The target was a DUF4913 domain-containing protein from Pseudonocardiaceae.

Target sequence: MTPNPPPIPSPSSGEEGWSGPVAGLARLVDGLRRDVDPLTSLPTRVEELAEVLARLSGTVASIANRRNAGPAPSWLLAPEDPENTTTLLDQLGGWLQAIYLRYPDGAAALSDCWLWHPDVVEELVWLMHAWSAAYQGPAASVALAGDWHDRQRPGVVRRIRQAVGSCSRDRHRDRPGRPPLHAGCPDLPGADQLADIAGWWATARDTTPPEPAHTAAEGAWT

Starting minibinder sequence: SPYRPYFDRYIERNGPAGAYLLFKTSMLLQDARPREAYDLLESVARLIVLLGADLDDARGVIRYFSDMFGVPLSEEFFDRHFPRR

Folding the sequences together gives this model.
Amino acid sequence: MTPNPPPIPSPSSGEEGWSGPVAGLARLVDGLRRDVDPLTSLPTRVEELAEVLARLSGTVASIANRRNAGPAPSWLLAPEDPENTTTLLDQLGGWLQAIYLRYPDGAAALSDCWLWHPDVVEELVWLMHAWSAAYQGPAASVALAGDWHDRQRPGVVRRIRQAVGSCSRDRHRDRPGRPPLHAGCPDLPGADQLADIAGWWATARDTTPPEPAHTAAEGAWT
Amino acid sequence: SPYRPYFDRYIERNGPAGAYLLFKTSMLLQDARPREAYDLLESVARLIVLLGADLDDARGVIRYFSDMFGVPLSEEFFDRHFPRR
Repeated sequence: MTPNPPPIPSPSSGEEGWSGPVAGLARLVDGLRRDVDPLTSLPTRVEELAEVLARLSGTVASIANRRNAGPAPSWLLAPEDPENTTTLLDQLGGWLQAIYLRYPDGAAALSDCWLWHPDVVEELVWLMHAWSAAYQGPAASVALAGDWHDRQRPGVVRRIRQAVGSCSRDRHRDRPGRPPLHAGCPDLPGADQLADIAGWWATARDTTPPEPAHTAAEGAWT
Repeated sequence: SPYRPYFDRYIERNGPAGAYLLFKTSMLLQDARPREAYDLLESVARLIVLLGADLDDARGVIRYFSDMFGVPLSEEFFDRHFPRR
């Protein structure tokens, strides 16, 4: 008896009540049966998938219609609670991996230190929401998506390149040509004259204002 | 969250489509009412299992969302959608 010894554990190779050709045929039939058996559940699985997608579509539509009525979110003004912060960054990270980083211009401009740049995070949060509005909001359209592709994404990429330059996690503190980052609130240029000029504009909007007062010659700035 | 590694692993194993699903789920949960949040997570749980996700990964991702968004899910929910081998 010289059966074709299969690597597949299907027919018993120890039984010798078969001739060689009959044993070969039995193994072939058993192989075909195993290939077909998973297909018998396909109609039920398709019905389950259709039901799940229908329920999901309804839930998504209910939530999405309310979401586009809200104000634009801001990373710079986001609450500082750890769970909200983590949730927001997880949302952004997922979108970056699914959408933004699939465009070569976006991927090439995003340094591995981007999370350390609040201005970069702000730009990407905005671009994510602009994408959602263009593709999935109640006013979604090919025209809005076109603006996202032709203007908004390239603009964000350009501003990120300017903000980051050659910065990386390994060289974040040593970026050439970047001024040192200030902790806290930046100074408002001209703030020492704000009250005086506001008083002028309140009463004399259509006239030439007084000359600005000169600034202090130098200070502790340097 | 102790479930964050399952979130990361799901993305690693399921690529851009997986990352997109988690991104959309997170955004929708942010604005969902309590009943909508439950319905969303139940639909997502059923979907990712039907799509062939690893059951431990799927369970961990749904626990992550339950934990991070305060959506109460019972152990019966997890047993029903993610049965043990």

Every structure and binding outcome described here was computed rather than measured.

In trial 1, the binder mutation Glu36→Met was predicted to be far worse than the starting design. Glu36, in helix 3, had formed a salt bridge with target Arg66, hydrogen-bonded to target Ser62 and rested against target Ile63. The variant could not be placed reliably on the target. Methionine has no charge and is a poor hydrogen-bond partner, so the missing carboxylate was the likely cause. Glu36 was retained.

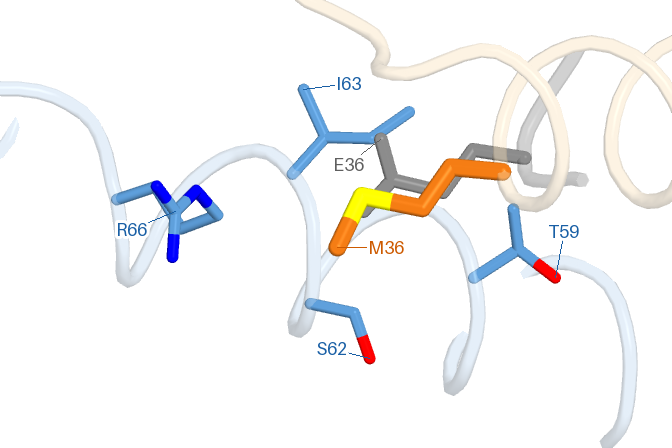
Glu36→Met, with the old side chain in gray, the new one in orange, and target Ser62, Ile63 and Arg66 in blue. Dashes in these pictures mark polar contacts in a single prediction; the text counts only contacts that most of the models share.

In trial 2, predicted binding after Ala32→Val + Arg33→Trp + Asp39→Thr appeared greatly reduced. In the binder's loop, Ala32 had packed against target Ile63 and Arg33 against the similarly charged target Arg66, while Asp39 in helix 3 had only grazed target Thr59. No dependable complex emerged. Larger side chains may have crowded the loop, but the mutations were not tested separately, and none was kept.

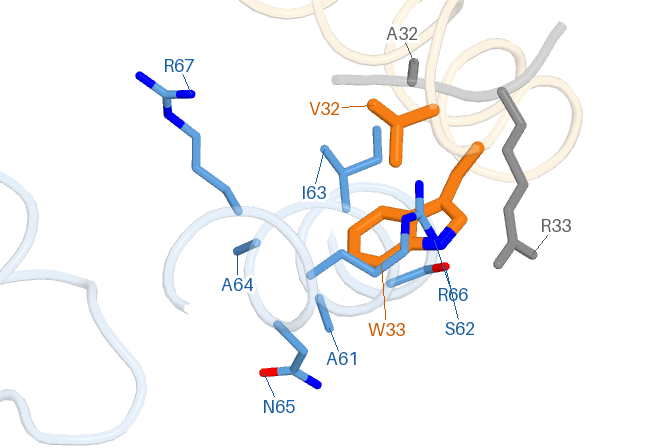
Ala32→Val and Arg33→Trp near target Ile63, Arg66 and Arg67, with the variant laid onto the earlier design's pose.

Trial 3 flagged Phe69→Tyr as probably tighter, by prediction, than the best design so far. Both rings at this helix 4 position lay against target Thr87, and the binder's neighboring Met68 gained a contact with the same threonine. The added hydroxyl made no evident hydrogen bond, so an adjustment in local packing was a plausible explanation. Tyr69 was carried forward.

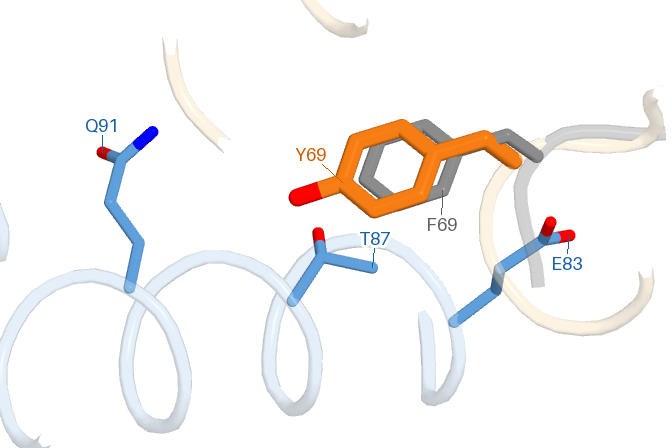
Phe69→Tyr with target Glu83, Thr87 and Gln91.

Trial 4 examined the binding of Ala19→Ser + Glu36→Lys + Tyr64→Met, and the computed result was a large loss relative to the best design so far. Ala19 in helix 2 had sat against target Gln97 and Ala98, and Tyr64 in helix 4 had hydrogen-bonded to target Asp90. Lys36 put a positive charge where glutamate had paired with target Arg66. Repulsion there would fit trial 1, although the variant had no reliable bound structure and any of its mutations could have contributed. It was discarded.

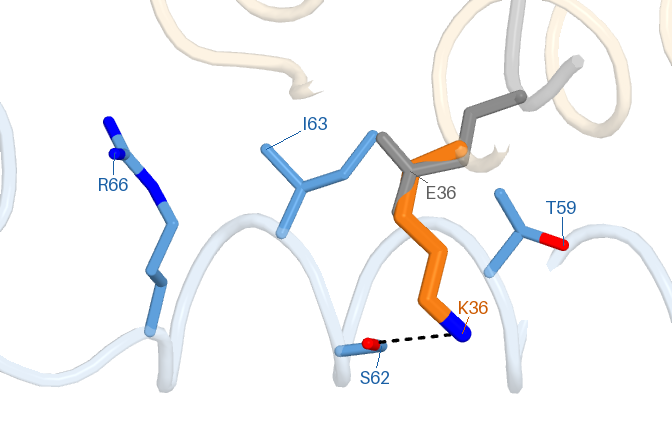
Glu36→Lys with target Ser62, Ile63 and Arg66.

Trial 5 introduced Phe7→Arg, and the predicted verdict was an improved binder. Phe7, in helix 1, had made only marginal contact with target Asp90. Arginine packed against that residue and hydrogen-bonded to its backbone, while binder Ser26 gained a hydrogen bond to target Gln91. A long, flexible hydrogen-bond donor seemed to suit this polar site better than a phenyl ring, even without a salt bridge of its own. Arg7 was adopted.

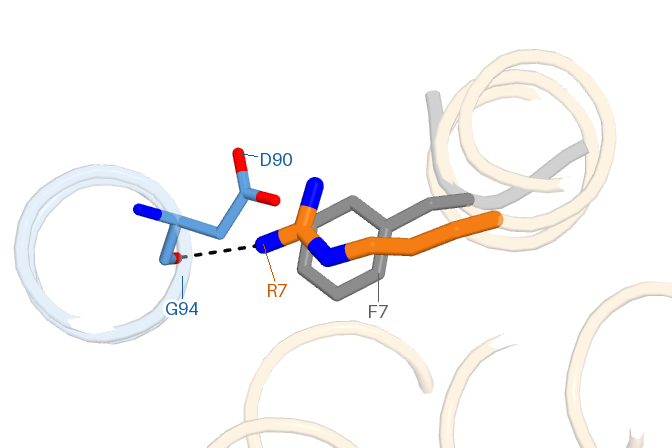
Phe7→Arg with target Asp90 and Gly94.

In trial 6, Leu28→Asn + Met68→Arg + Tyr69→Phe was predicted to be better than the best design so far. In helix 2, Asn28 kept the leucine's contact with target Val60, gave up target Ile63 and added a hydrogen bond to target Arg67. In helix 4, Arg68 stayed against target Thr86 and exchanged contact with target Thr87 for a salt bridge with target Glu83. The restored Phe69 still lay on target Thr87, while binder Tyr64 lost its packing against target Asp90. The new polar pairings may have outweighed the lost packing, but no single mutation could be credited. All three were carried forward.

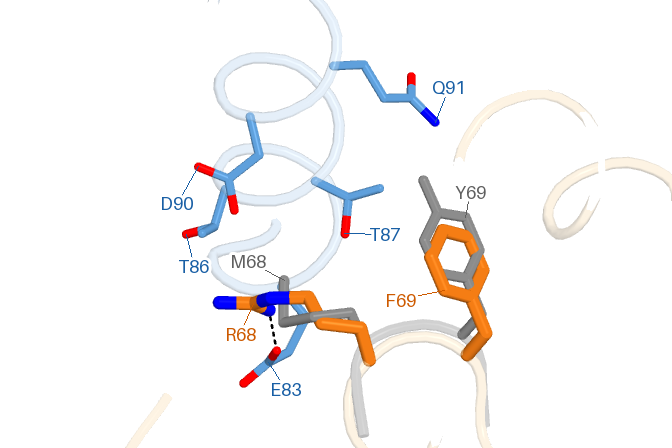
Met68→Arg and Tyr69→Phe with target Glu83, Thr86 and Thr87.

In trial 7, modelled binding after Ile48→Met appeared essentially unchanged. Neither side chain at this helix 3 position made lasting contact with the target, which probably explained why exchanging one hydrophobic residue for another mattered little. Ile48 was retained.

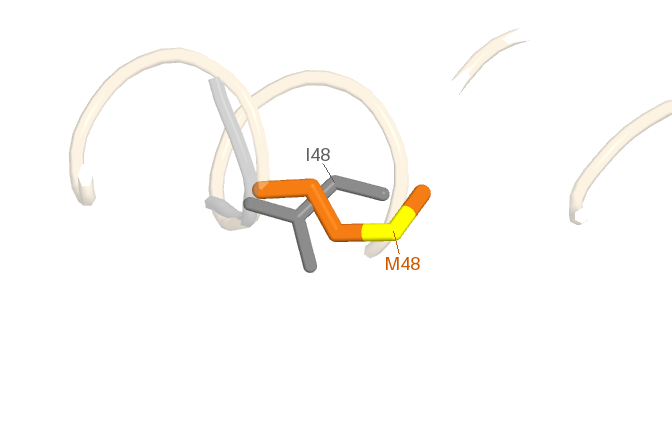
Ile48→Met, with no target residue close enough to be drawn.

Trial 8 flagged Leu50→Tyr as probably looser in the prediction than the best design so far. Leu50, in helix 3, had packed against target Glu48 and Leu49. Tyrosine kept target Leu49 but touched target Arg45 in place of Glu48, and binder Lys24 gained packing against target Gln136. The longer, more polar ring may have fitted this patch less well than a compact aliphatic side chain. Leu50 stayed.

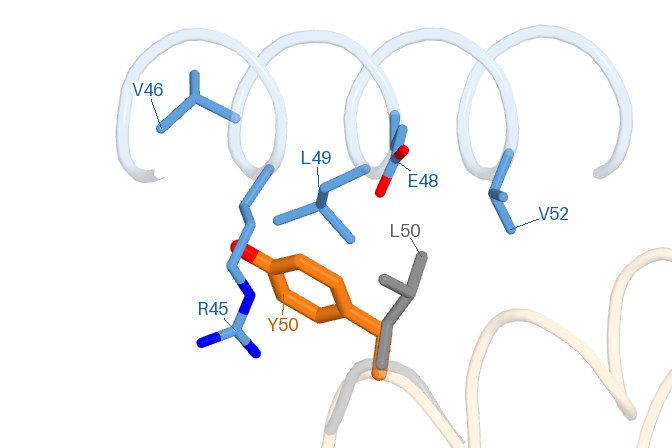
Leu50→Tyr with target Arg45, Glu48 and Leu49.

Trial 9 assessed Phe23→Ala + Asn28→Leu + Arg33→Asp, and the result was a large loss of predicted binding. Phe23, in helix 2, had nestled against target Gln91, Gly94, Trp95 and Met128, and alanine held none of these contacts. Leu28 regained target Ile63 but could not hydrogen-bond to target Arg67. Asp33 removed a like-charge pairing with target Arg66, yet scarcely reached that residue. Elsewhere, binder Glu36 gained packing against target Ser62, but binder Arg4 lost its salt bridge to target Asp90, and binder Arg7 also let go of that aspartate. Removal of the aromatic ring was a plausible, though unisolated, cause. The variant was dropped.

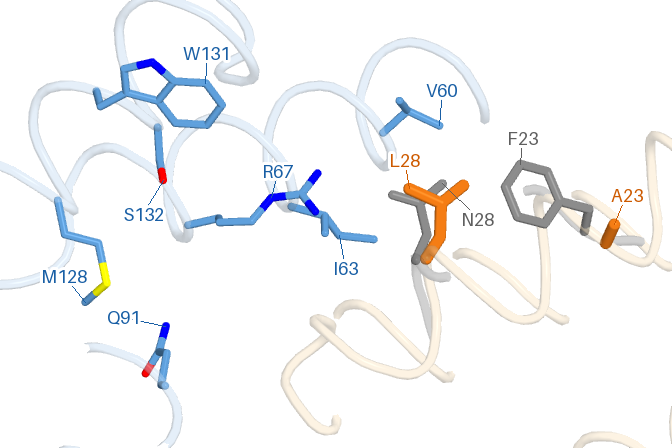
Phe23→Ala and Asn28→Leu with target Val60, Ile63, Arg67, Gln91 and Met128.

Trial 10 introduced Arg4→Lys + Asn28→Gln + Asp31→Tyr, and the computed verdict was a severely impaired binder. Asp31, at the end of helix 2, had made a backbone hydrogen bond to target Arg66 and a salt bridge with target Arg67, which was also the partner of binder Asn28. Tyrosine removed that negative charge, while the two conservative mutations altered the reach of side chains that had met target Asp90 and Arg67. No trustworthy complex was obtained to distinguish these effects, and the mutations were not kept.

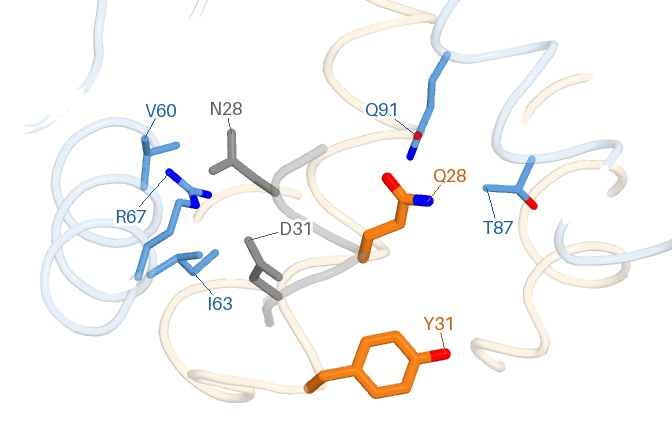
Asn28→Gln and Asp31→Tyr near target Val60, Ile63 and Arg67, with the variant superimposed on the earlier design's pose.

In trial 11, Phe23→Ile + Asn28→Gly + Tyr64→Asn was predicted to be far worse than the best design so far. The binder shifted on the target. Ile23 lost the phenylalanine's contacts and merely brushed target Thr87, Gly28 made only faint contact with target Ile63, and the shorter Asn64 did not maintain the hydrogen bond to target Asp90. Binder Arg4 and Arg7 also disengaged from that aspartate. Shrinking several interface side chains at once probably left too little to hold the original arrangement, and the variant was set aside.

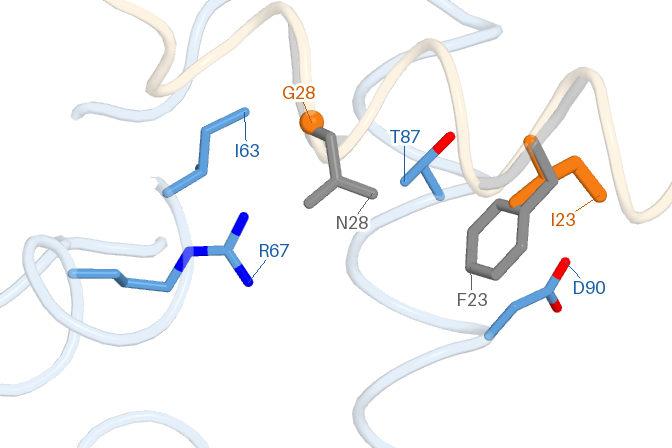
Phe23→Ile and Asn28→Gly near target Ile63, Arg67 and Thr87, with the old binder laid onto the new pose.

In trial 12, computed binding after Gln30→Tyr + Arg33→Gly + Leu50→Val appeared sharply reduced. Gln30 in helix 2 had hydrogen-bonded to target Gln91, Arg33 had leaned on target Arg66, and Leu50 had covered target Glu48 and Leu49. A bulky ring, a more flexible loop and a shorter hydrophobic side chain could each have been costly, but the variant's placement was too uncertain to tell. None was adopted.

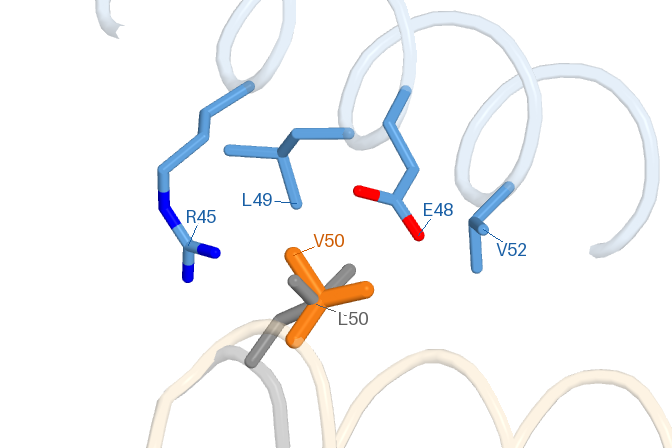
Leu50→Val with target Glu48, Leu49 and Val52.

Trial 13 flagged Leu47→Phe + Tyr64→Phe + Phe69→Leu as expected to bind far more loosely than the best design so far. In helix 3, Phe47 kept the contact with target Leu53 and added target Leu49. In helix 4, however, Phe64 lacked the hydroxyl that had bonded to target Asp90, Leu69 hardly reached target Thr87, and binder Arg68 lost its salt bridge with target Glu83. The losses along helix 4 seemed to outweigh any benefit of the extra hydrophobic contact, and the variant was rejected.

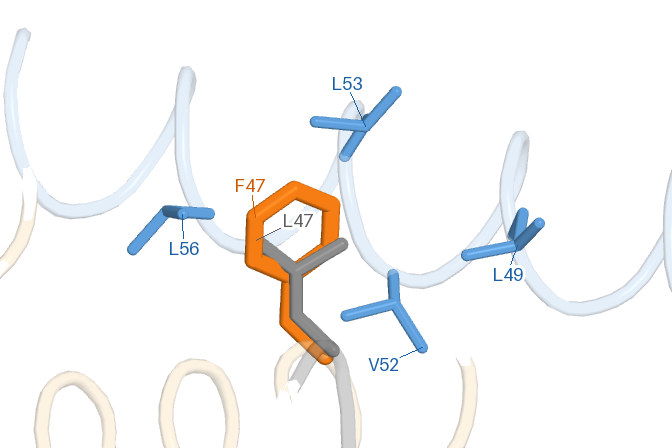
Leu47→Phe with target Leu49, Val52, Leu53 and Leu56.

Trial 14 examined Ala19→Ile + Tyr20→Met + Asn28→Ser, all in helix 2, and the result was a predicted loss of binding relative to the best design so far. Tyr20 had packed against target Ala98 and Trp131 and hydrogen-bonded to target Gln136, whereas methionine met only target Ile99. Ser28 lost the hydrogen bond to target Arg67. Ile19 gained target Gly94 as binder Phe23 lost it, suggesting competition for space. Binder Met27 picked up target Met128, but binder Arg7 lost its hydrogen bond and binder Arg68 its salt bridge. The cost could not be assigned to one mutation, and none was kept.

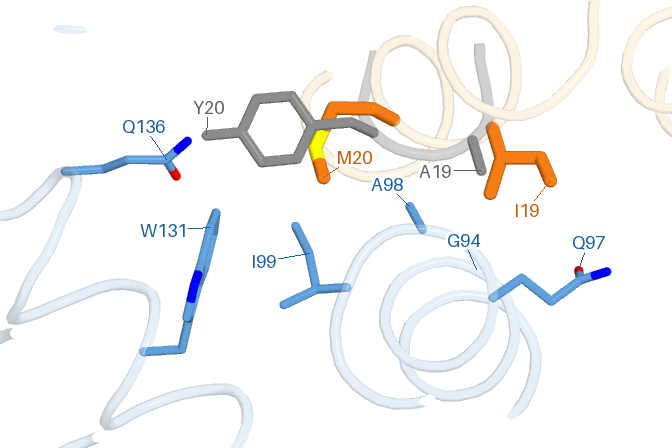
Ala19→Ile and Tyr20→Met with target Gly94, Ala98, Ile99, Trp131 and Gln136.

Trial 15 introduced Arg68→Phe, and the predicted verdict was a greatly impaired binder. Phenylalanine still lay against target Thr86 but could not form the salt bridge with target Glu83. The effects extended to binder helix 2, where Phe23 lost target Gln91 and Gly94 and Met27 lost target Gln91, although Lys24 gained packing against target Gln136. The charge pair may have helped to seat the binder, or the rigid ring may have disturbed its fit. Arg68 was retained.

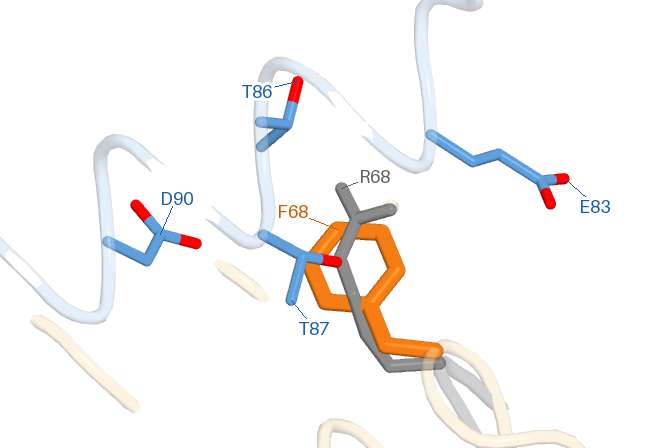
Arg68→Phe with target Glu83, Thr86 and Thr87.

In trial 16, Phe23→Lys + Tyr64→Lys + Phe69→Tyr was computed to be far worse than the best design so far. Lysines replaced both the ring that had packed against target Trp95 and Met128 and the tyrosine that had bonded to target Asp90, and no convincing bound arrangement was found. Because Tyr69 had been favorable in trial 3, the lysines were the likelier causes, perhaps through placing a charge in the largely nonpolar surroundings of binder position 23. The variant was discarded.

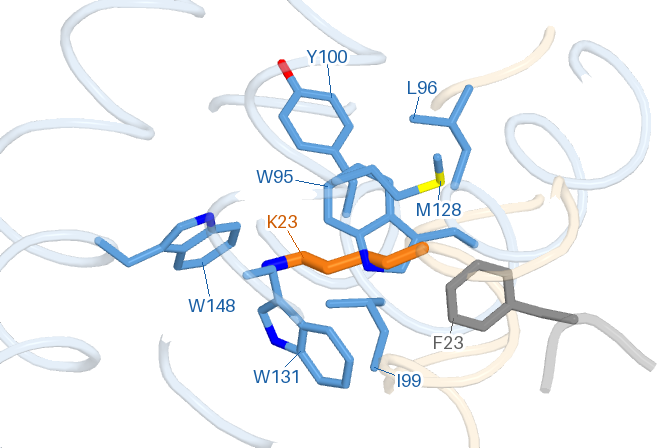
Phe23→Lys near target Trp95, Met128 and Trp131, with the variant laid onto the earlier design's pose.

In trial 17, predicted binding after Asp8→Asn appeared about the same. Although adjacent to Arg7 in the binder's helix 1, this position had no persistent target contact with either side chain, so its charge seemed unimportant to the interface. Asp8 stayed.

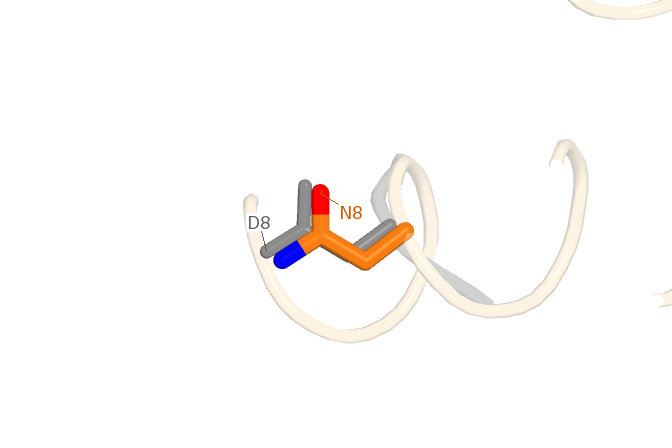
Asp8→Asn, with no target residue near enough to be shown.

The best design overall came from trial 6 and differed from the start by Phe7→Arg + Leu28→Asn + Met68→Arg, position 69 having returned to phenylalanine. It was predicted to bind far better than the starting design, and its interface was modelled with confidence.

Final sequence: SPYRPYRDRYIERNGPAGAYLLFKTSMNLQDARPREAYDLLESVARLIVLLGADLDDARGVIRYFSDRFGVPLSEEFFDRHFPRR

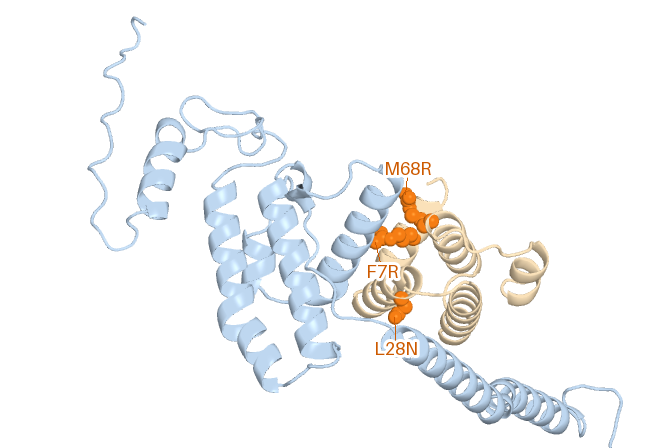
The whole final complex, with the target in pale blue, the binder in pale orange and the side chains that differ from the start as orange spheres.

Taken together, the predictions favored a binder that combined hydrophobic packing with matched polar groups. On helix 2, this meant aromatic Phe23 against target Trp95 and Met128, Tyr20 against target Trp131 and Gln136, and a small Ala19 beside them. On helix 3, it meant aliphatic Leu47 and Leu50 against target Leu53 and Leu49. The target's basic Arg66 and Arg67 were best met by acidic Glu36 and Asp31 and by hydrogen-bonding Asn28. Its acidic Glu83 and Asp90 were best met by Arg68, Arg4, Arg7 and the Tyr64 hydroxyl, with an aromatic residue at binder position 69 resting on target Thr87.

Single mutations supported the preferences at binder positions 7, 36, 50 and 68, and favored tyrosine at 69 in an earlier background, while the rest were inferred from contacts and combined mutations. The predictions argued against removing the charge at 36 or 68 or placing tyrosine at 50. They also disfavored every combination that took away the ring at 23 or the tyrosine at 64, and offered no gain from the conservative mutations tried outside the interface.